The target is a HypC/HybG/HupF family hydrogenase formation chaperone from Pseudomonadota.

Target sequence: MCLAVPAQIISLDGTLAVAEMSGVKKQIDVTLTPEVVPGDWVVVHVGYALQRIDPLKAQETLAAMRTAGNLGSDAMAAS

Starting nanobody binder, numbered sequentially along the chain: QVQLVESGGGVVQPGRSLRLSCAASGSISGVRFIGWYRQAPGKQRELVASIMTRNGETNYADSVKGRFTISRDNSKNTMYLQMNSLKPEDTAVYYCYALKVDSGGGYPPDIYIYWGQGTQVTVSS

Predicted structure:
């Protein structure tokens, strides 16, 4: 199980966002990342966006998650 | 850079309680979440409880909701997991964790996860 999962912001409403995480749309809290806009990628932990990340890094993280599971979520979740 | 020291594990009978402690030290600026994961033999490590450091909001796994309570004492940089009504399925190594976001002045910011050494909790008759 990954500690932090990449997601792409689809829409925003105040401190809440709809994001796509592994093909599933979910509501997340963007209080910690108030500058994100739709289209941005973030990493998510327990329903909170932690930080905006580069789209290429998001794809690398997703690929690592498929291969390694927990190891892909450690220090490299945002990179 | 973040050091986590756990205590409070042990062997208890079903229905009893334990309280785990986790003392944090070091470079704690940028820590966004603190809490507990657990891992039973042959299973994946799973979230038990977390606190978001900015607002104090808590999150619990469904399997422990209503039985476990996470809390912290900011003056001591210590957090606690009160585990009530323990069941055999709660048997696991419990790990304190801290999730830090480092917004250094370079490439995309890094997310770092620090783990304690783990403390064994065994619930057995």
């Amino acid at each position: 199980m990954c500690l932090a999962v990449p997601a792409q912001i689809i829409s925003l409403d105040g401190t809440l966002a709809v994001a796509e995480m592994s093909g599933v749309k979910k509501q997340i809290d963007v209080t910690l990342t108030p500058e994100v806009v739709p289209g941005d990628w973030v990493v998510v932990h327990v329903g909170y966006a932690l930080q905006r990340i580069d789209p290429l890094k998001a794809q690398e993280t997703l690929a690592a998650m498929r291969t390694a599971g927990n190891l892909g979520s450690d220090a490299m979740a945002a990179s | 850079q973040v050091q986590l020291v756990e205590s409070g594990g042990g062997v208890v009978q079903p229905g009893r309680s334990l309280r785990l402690s986790c003392a944090a030290s070091g470079s704690i600026s940028g820590v966004r979440f603190i809490g507990w994961y657990r891992q039973a033999p042959g299973k994946q490590r799973e979230l038990v409880a977390s606190i978001m450091t900015r607002n104090g909001e808590t999150n619990y796994a469904d399997s422990v909701k209503g039985r476990f309570t996470i809390s912290r004492d900011n003056s001591k940089n210590t957090m606690y997991l009160q585990m009530n009504s323990l069941k055999p399925e709660d048997t696991a190594v419990y790990y304190c964790y801290a999730l830090k976001v480092d917004s250094g002045g370079g490439y995309p910011p890094d997310i770092y996860i620090y783990w304690g050494q783990g403390t064994q909790v065994t619930v057995s008759s």

All structures and outcomes here come from computational prediction, not from experiments.

## Variant 1: CDR1

Q: Binder R32 only grazes target L32. Is R32→K predicted to be an improvement or a regression?

A: An improvement, and it becomes the best design so far. K32 makes no steady contact, but the pose shifts: binder N55 hydrogen-bonds to target Y48, and binder Y107 meets target R52. The benefit is probably indirect.

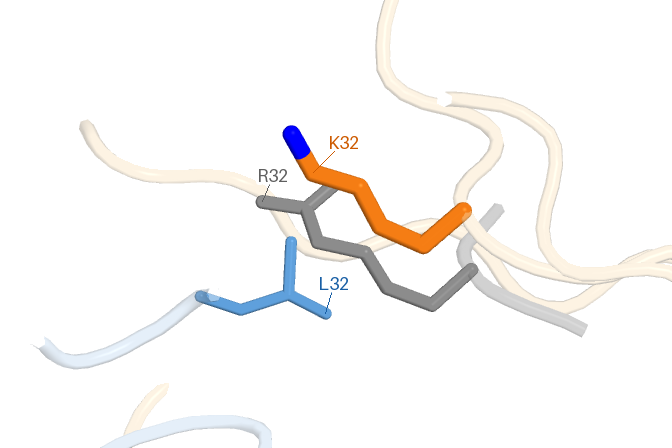
R32→K near target L32, with the old side chain gray, the new one orange and target residues blue. Only one of the repeated predictions is pictured each time, with dashes for its possible hydrogen bonds; the text follows the consensus of the predictions, so the two can differ.

## Variant 2: CDR2 and CDR3

Q: Binder E57 hydrogen-bonds to target Y48 near the like-charged target D29, while binder S103 and P108 make no steady contact. What is the predicted net effect of E57→D/S103→T/P108→V?

A: Essentially none, so it is set aside. D57 keeps the bond, T103 stays free and V108 grazes target Q51. New CDR3 bonds to target Q51 and D54 may offset losses such as binder N55's bond.

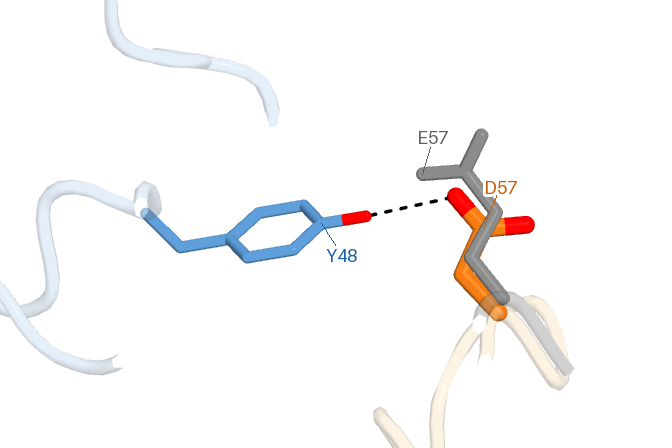
E57→D beside target Y48.

## Variant 3: CDR2

Q: Binder M52 rests against target L32 and Y48. Is M52→V expected to keep, gain or lose binding?

A: It is expected to lose binding and is dropped. No reliable pose emerges; the shorter valine may fit this patch poorly in the present design.

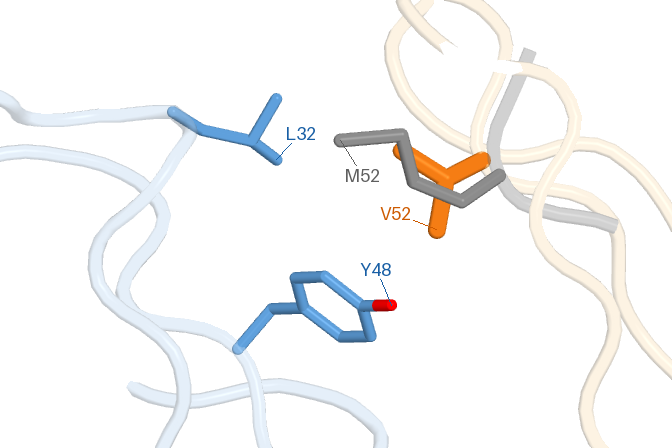
M52→V with target L32 and Y48.

## Variant 4: CDR3

Q: Binder V101 brushes target L50 and Q51, and binder P108 has no steady partner. Would predictions prefer V101→I/P108→V to the best design so far?

A: Yes, and both substitutions carry forward. I101 settles against target L50, while V108 stays free. Binder D110 gains a bond to target Q51. Isoleucine's extra carbon plausibly improves packing, but neither substitution is tested alone.

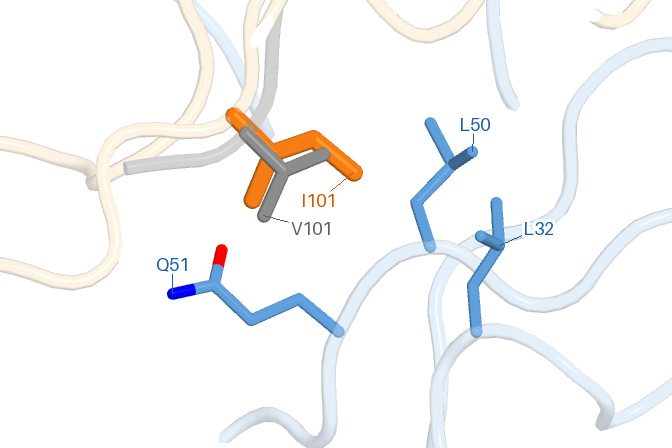
V101→I with target L32, L50 and Q51.

## Variant 5: CDR2

Q: Binder N55 hydrogen-bonds to target Y48. Does N55→F strengthen predicted binding?

A: No, it weakens it, and N55 stays. The pose shifts and F55 lies against target T31. Phenylalanine's side chain cannot hydrogen-bond, and the new packing apparently fails to compensate.

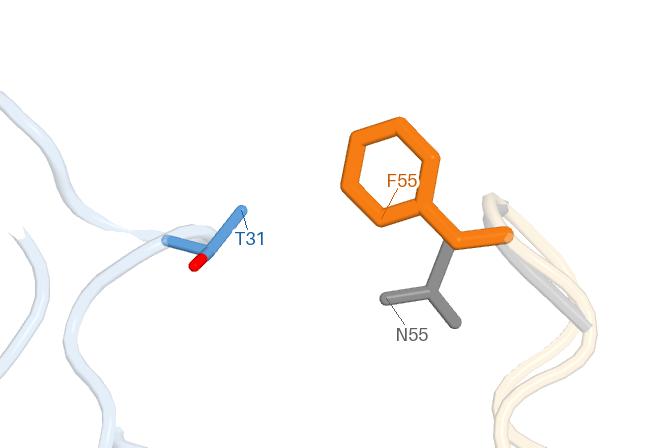
N55→F near target T31, with the old binder laid onto the new pose.

## Variant 6: all three CDRs

Q: Binder F33 contacts target L32, H45, V46, Y48 and L50; binder S50 grazes target V46; and binder I111 contacts target L50, Q51 and M76. Is F33→Q/S50→Y/I111→M a predicted improvement or regression?

A: A large regression, with no dependable pose, so it is discarded. Losing the ring at 33 and adding bulk at 50 could both hurt, but their effects cannot be separated.

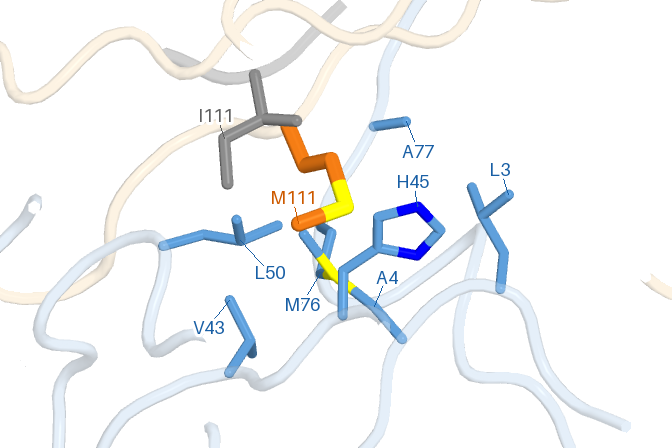
I111→M laid onto the earlier pose, with target residues including V43, L50 and M76.

## Variant 7: CDR1

Q: Binder F33 sits among target L32, H45, V46, Y48 and L50. What net effect is predicted for F33→H?

A: A large loss, so F33 stays. The model cannot place this binder reliably. Histidine is aromatic but smaller and more polar, which suggests that this largely nonpolar patch needs a hydrophobic ring.

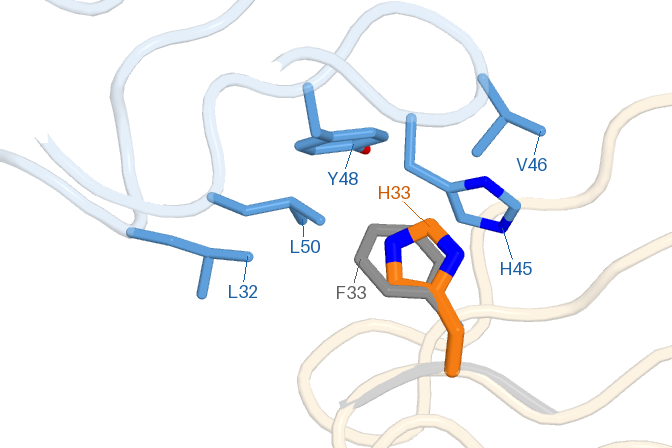
F33→H laid onto the earlier pose, with target L32, H45, V46, Y48 and L50.

## Variant 8: CDR2 and CDR3

Q: Binder E57 bonds to target Y48, binder L99 contacts target H45 and L50, and binder P109 touches target M76. Is E57→L/L99→F/P109→L expected to keep, gain or lose binding?

A: It is expected to lose binding and is not kept. In a shifted pose, F99 also reaches target L3 and A4, but L57 only grazes target Y48 and L109 has no steady partner. Lost hydrogen bonds from binder positions 55, 57 and 110 may outweigh the added packing.

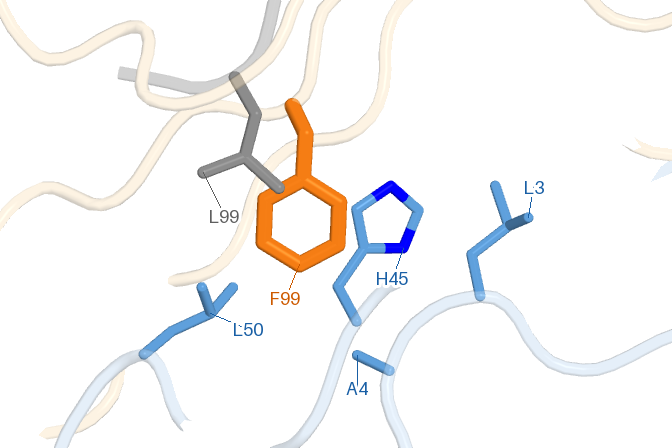
L99→F with target L3, A4, H45 and L50.

## Variant 9: CDR2

Q: Binder S50 lightly touches target V46. Would S50→N be preferred for predicted binding?

A: No, the best design so far is strongly favored and stays. The variant has no reliable pose. Serine's slight contact does not explain this, though the space may admit only a small side chain.

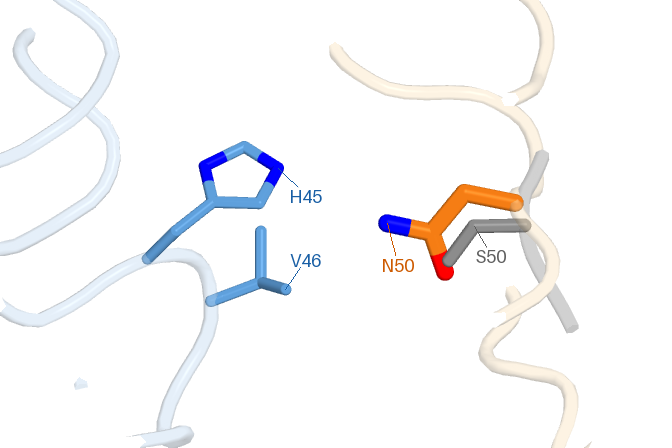
S50→N near target H45 and V46.

## Variant 10: CDR3

Q: Binder S103 has no steady partner, binder P109 touches target M76, and binder I113 contacts target L3 and A77. Does S103→T/P109→D/I113→V strengthen predicted binding?

A: Yes, and all three carry forward. The pose shifts: T103 meets target Q51, D109 forms a backbone hydrogen bond with target K57, and V113 keeps both partners. Binder F33 leaves target L32, and binder N55 loses its bond. A better-seated CDR3 may explain the gain, with no single substitution isolated.

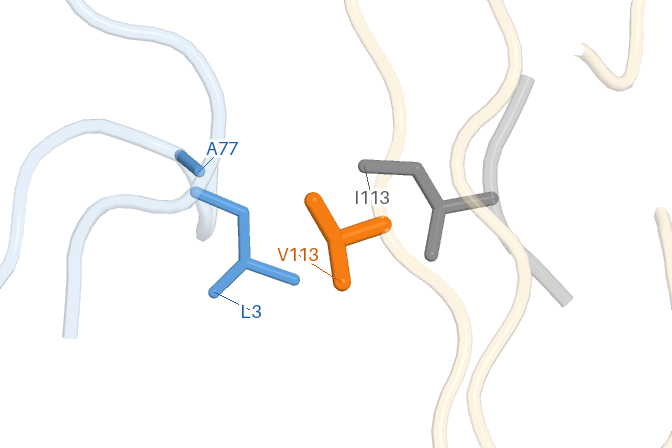
I113→V with target L3 and A77.

## Variant 11: CDR2

Q: Binder E57 still bonds to target Y48. Is E57→D alone a predicted improvement or regression?

A: Neither, so E57 stays. D57 keeps the bond, and binder N59 touches target V46. Either length of acidic side chain seems able to reach the tyrosine.

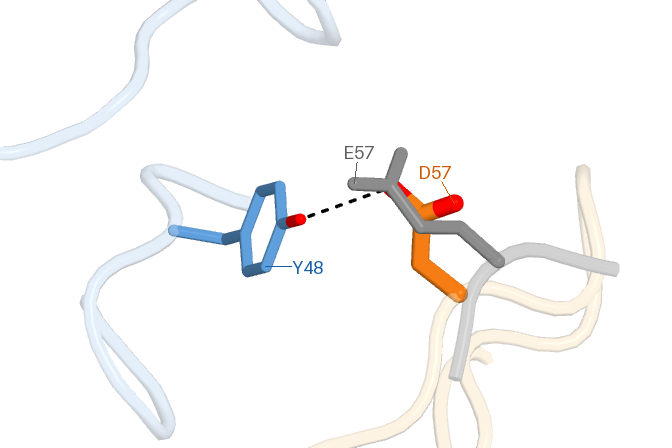
E57→D next to target Y48.

## Variant 12: CDR2

Q: Binder R54 lies against target L32. What is the predicted net effect of R54→M?

A: No clear change, and R54 stays. M54 makes the same contact, suggesting that arginine's carbon chain matters more here than its charge.

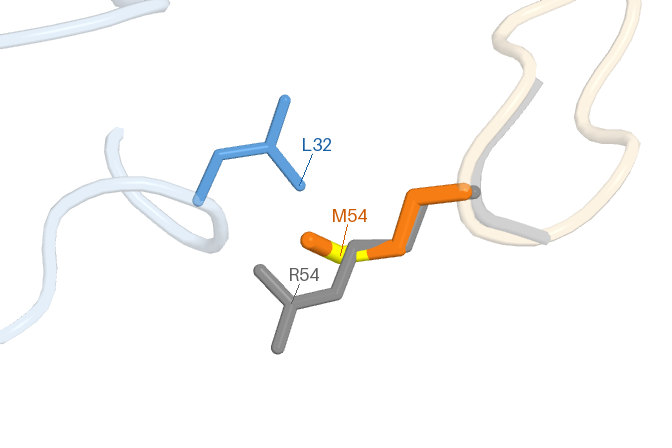
R54→M beside target L32.

## Variant 13: CDR2 and CDR3

Q: Binder S50 grazes target V46, binder M52 contacts target L32 and Y48, and binder I101 contacts target L50. Is S50→M/M52→Q/I101→H expected to keep, gain or lose binding?

A: It is expected to lose heavily and is discarded, with no trustworthy pose. Two hydrophobic contacts turn polar and position 50 grows again; any of these could be responsible.

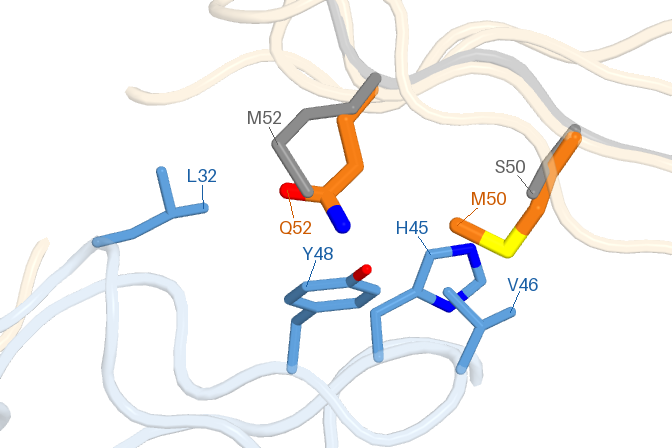
S50→M/M52→Q laid onto the earlier pose, with target L32, H45, V46 and Y48.

## Variant 14: CDR3

Q: Binder L99 nestles against target H45 and L50. Would predictions prefer L99→N to the best design so far?

A: No, it fares far worse, and L99 stays. N99 only skims target L3, A4, H45 and L50. A polar amide probably cannot replace leucine's snug hydrophobic packing.

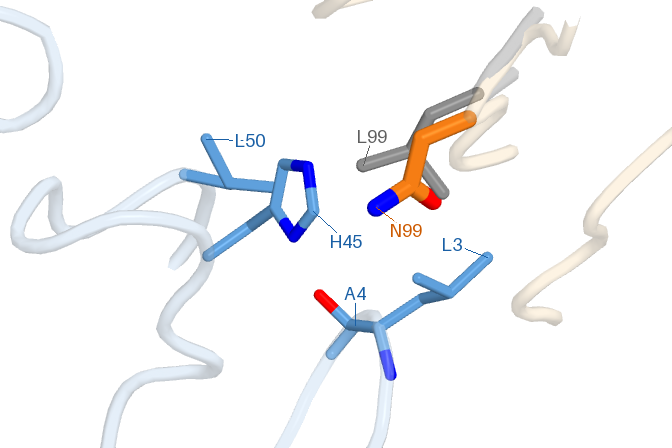
L99→N with target L3, A4, H45 and L50.

## Variant 15: CDR1 and CDR3

Q: Binder F33 contacts target H45, V46, Y48 and L50, and binder G106 has a backbone bond with target Q51. Binder V108 now contacts target V43, Q51 and I53 and pairs backbones with target R52. Does F33→S/G106→T/V108→M strengthen predicted binding?

A: No, it weakens it greatly and is dropped. In a shifted pose, S33 touches and bonds to target H45 alone, T106 pairs backbones with target D54, and M108 meets target P6, I53 and M76. Losing the ring and displacing CDR3 probably both contribute.

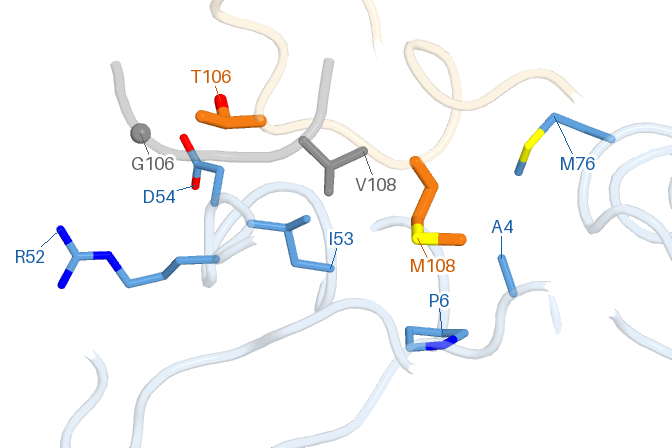
G106→T/V108→M with target P6, I53, D54 and M76, the old binder laid onto the new pose.

## Variant 16: CDR2

Q: Binder M52 still contacts target L32 and Y48. Is M52→V a predicted improvement or regression on the present design?

A: An improvement, and it is kept. V52 holds both contacts, binder N59 reaches target V46 and binder L99 reaches target L3, although binder E57 nears the like-charged target D29. The same substitution hurt in variant 3, so the intervening CDR3 changes may have produced a pose that suits valine.

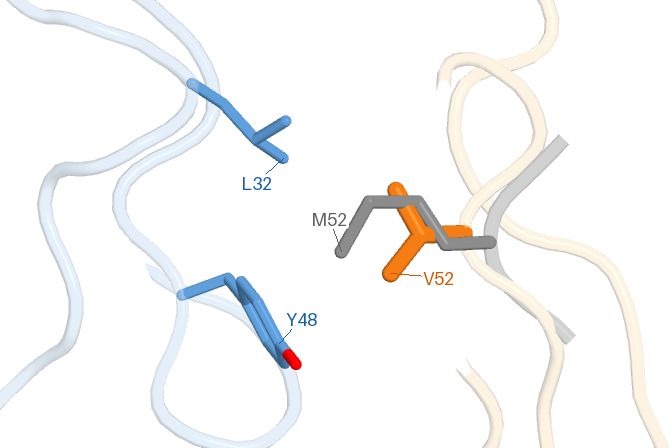
M52→V beside target L32 and Y48.

## Variant 17: CDR1

Q: Binder I28 makes no steady target contact. What net effect is predicted for I28→L?

A: Essentially none, so I28 stays. L28 also has no steady partner, so this conservative swap probably leaves the interface undisturbed.

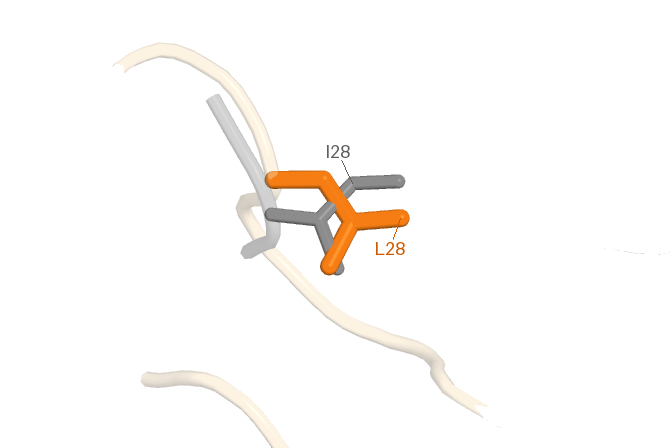
I28→L, with no target residue close enough to draw.

## Variant 18: CDR1 and CDR3

Q: Binder F33 contacts target H45, V46, Y48 and L50; binder L99 contacts target L3, H45 and L50; and binder D109 has a backbone bond with target K57. Is F33→Q/L99→S/D109→W expected to keep, gain or lose binding?

A: It is expected to lose heavily and is discarded, with no reliable pose. Polar replacements at 33 and 99 each hurt alone earlier, so these are likely causes; tryptophan's role is unresolved.

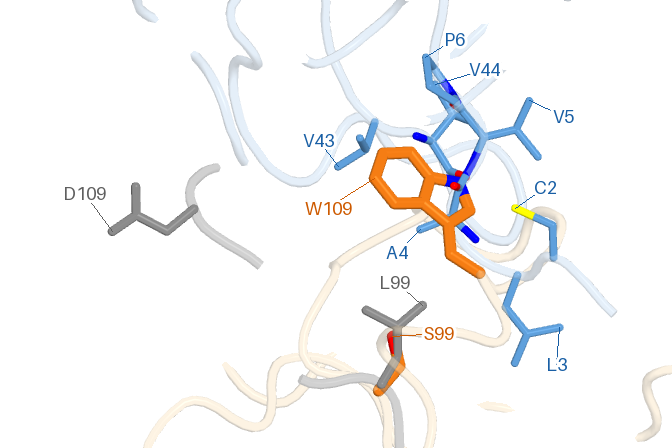
L99→S/D109→W laid onto the earlier pose, with target residues including L3, A4, P6 and V43.

## What the predictions favor

The best design overall is variant 16, carrying R32→K/M52→V/V101→I/S103→T/P108→V/P109→D/I113→V. Its interface is confidently modelled, and its predicted binding is far better than the starting binder's.

Final sequence: QVQLVESGGGVVQPGRSLRLSCAASGSISGVKFIGWYRQAPGKQRELVASIVTRNGETNYADSVKGRFTISRDNSKNTMYLQMNSLKPEDTAVYYCYALKIDTGGGYVDDIYVYWGQGTQVTVSS

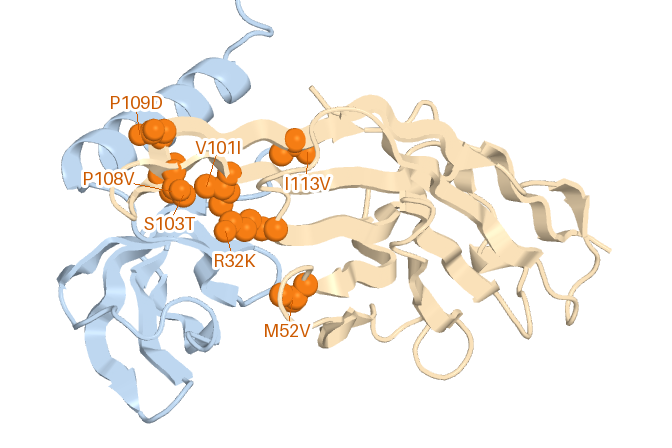
The final complex, with the target pale blue, the binder pale orange and side chains that differ from the start as orange spheres.

The predictions favor a hydrophobic center: binder F33 against target H45, V46, Y48 and L50, with binder L99 and I101 also covering target L50. Around it, binder V52 fits target L32 and Y48 once CDR3 has changed, and binder Y37, Y97, V113 and W115 gather around target L3. Binder residues 106 to 109 add backbone hydrogen bonds with target Q51, R52 and K57.

The edges are more tolerant: binder position 57 accepts either acid for bonding to target Y48, and position 54 accepts arginine or methionine. The predictions argue against polar side chains at binder 33 and 99, phenylalanine at 55, and anything larger than serine at 50. They also favor retesting a substitution after the pose changes, since its effect can reverse.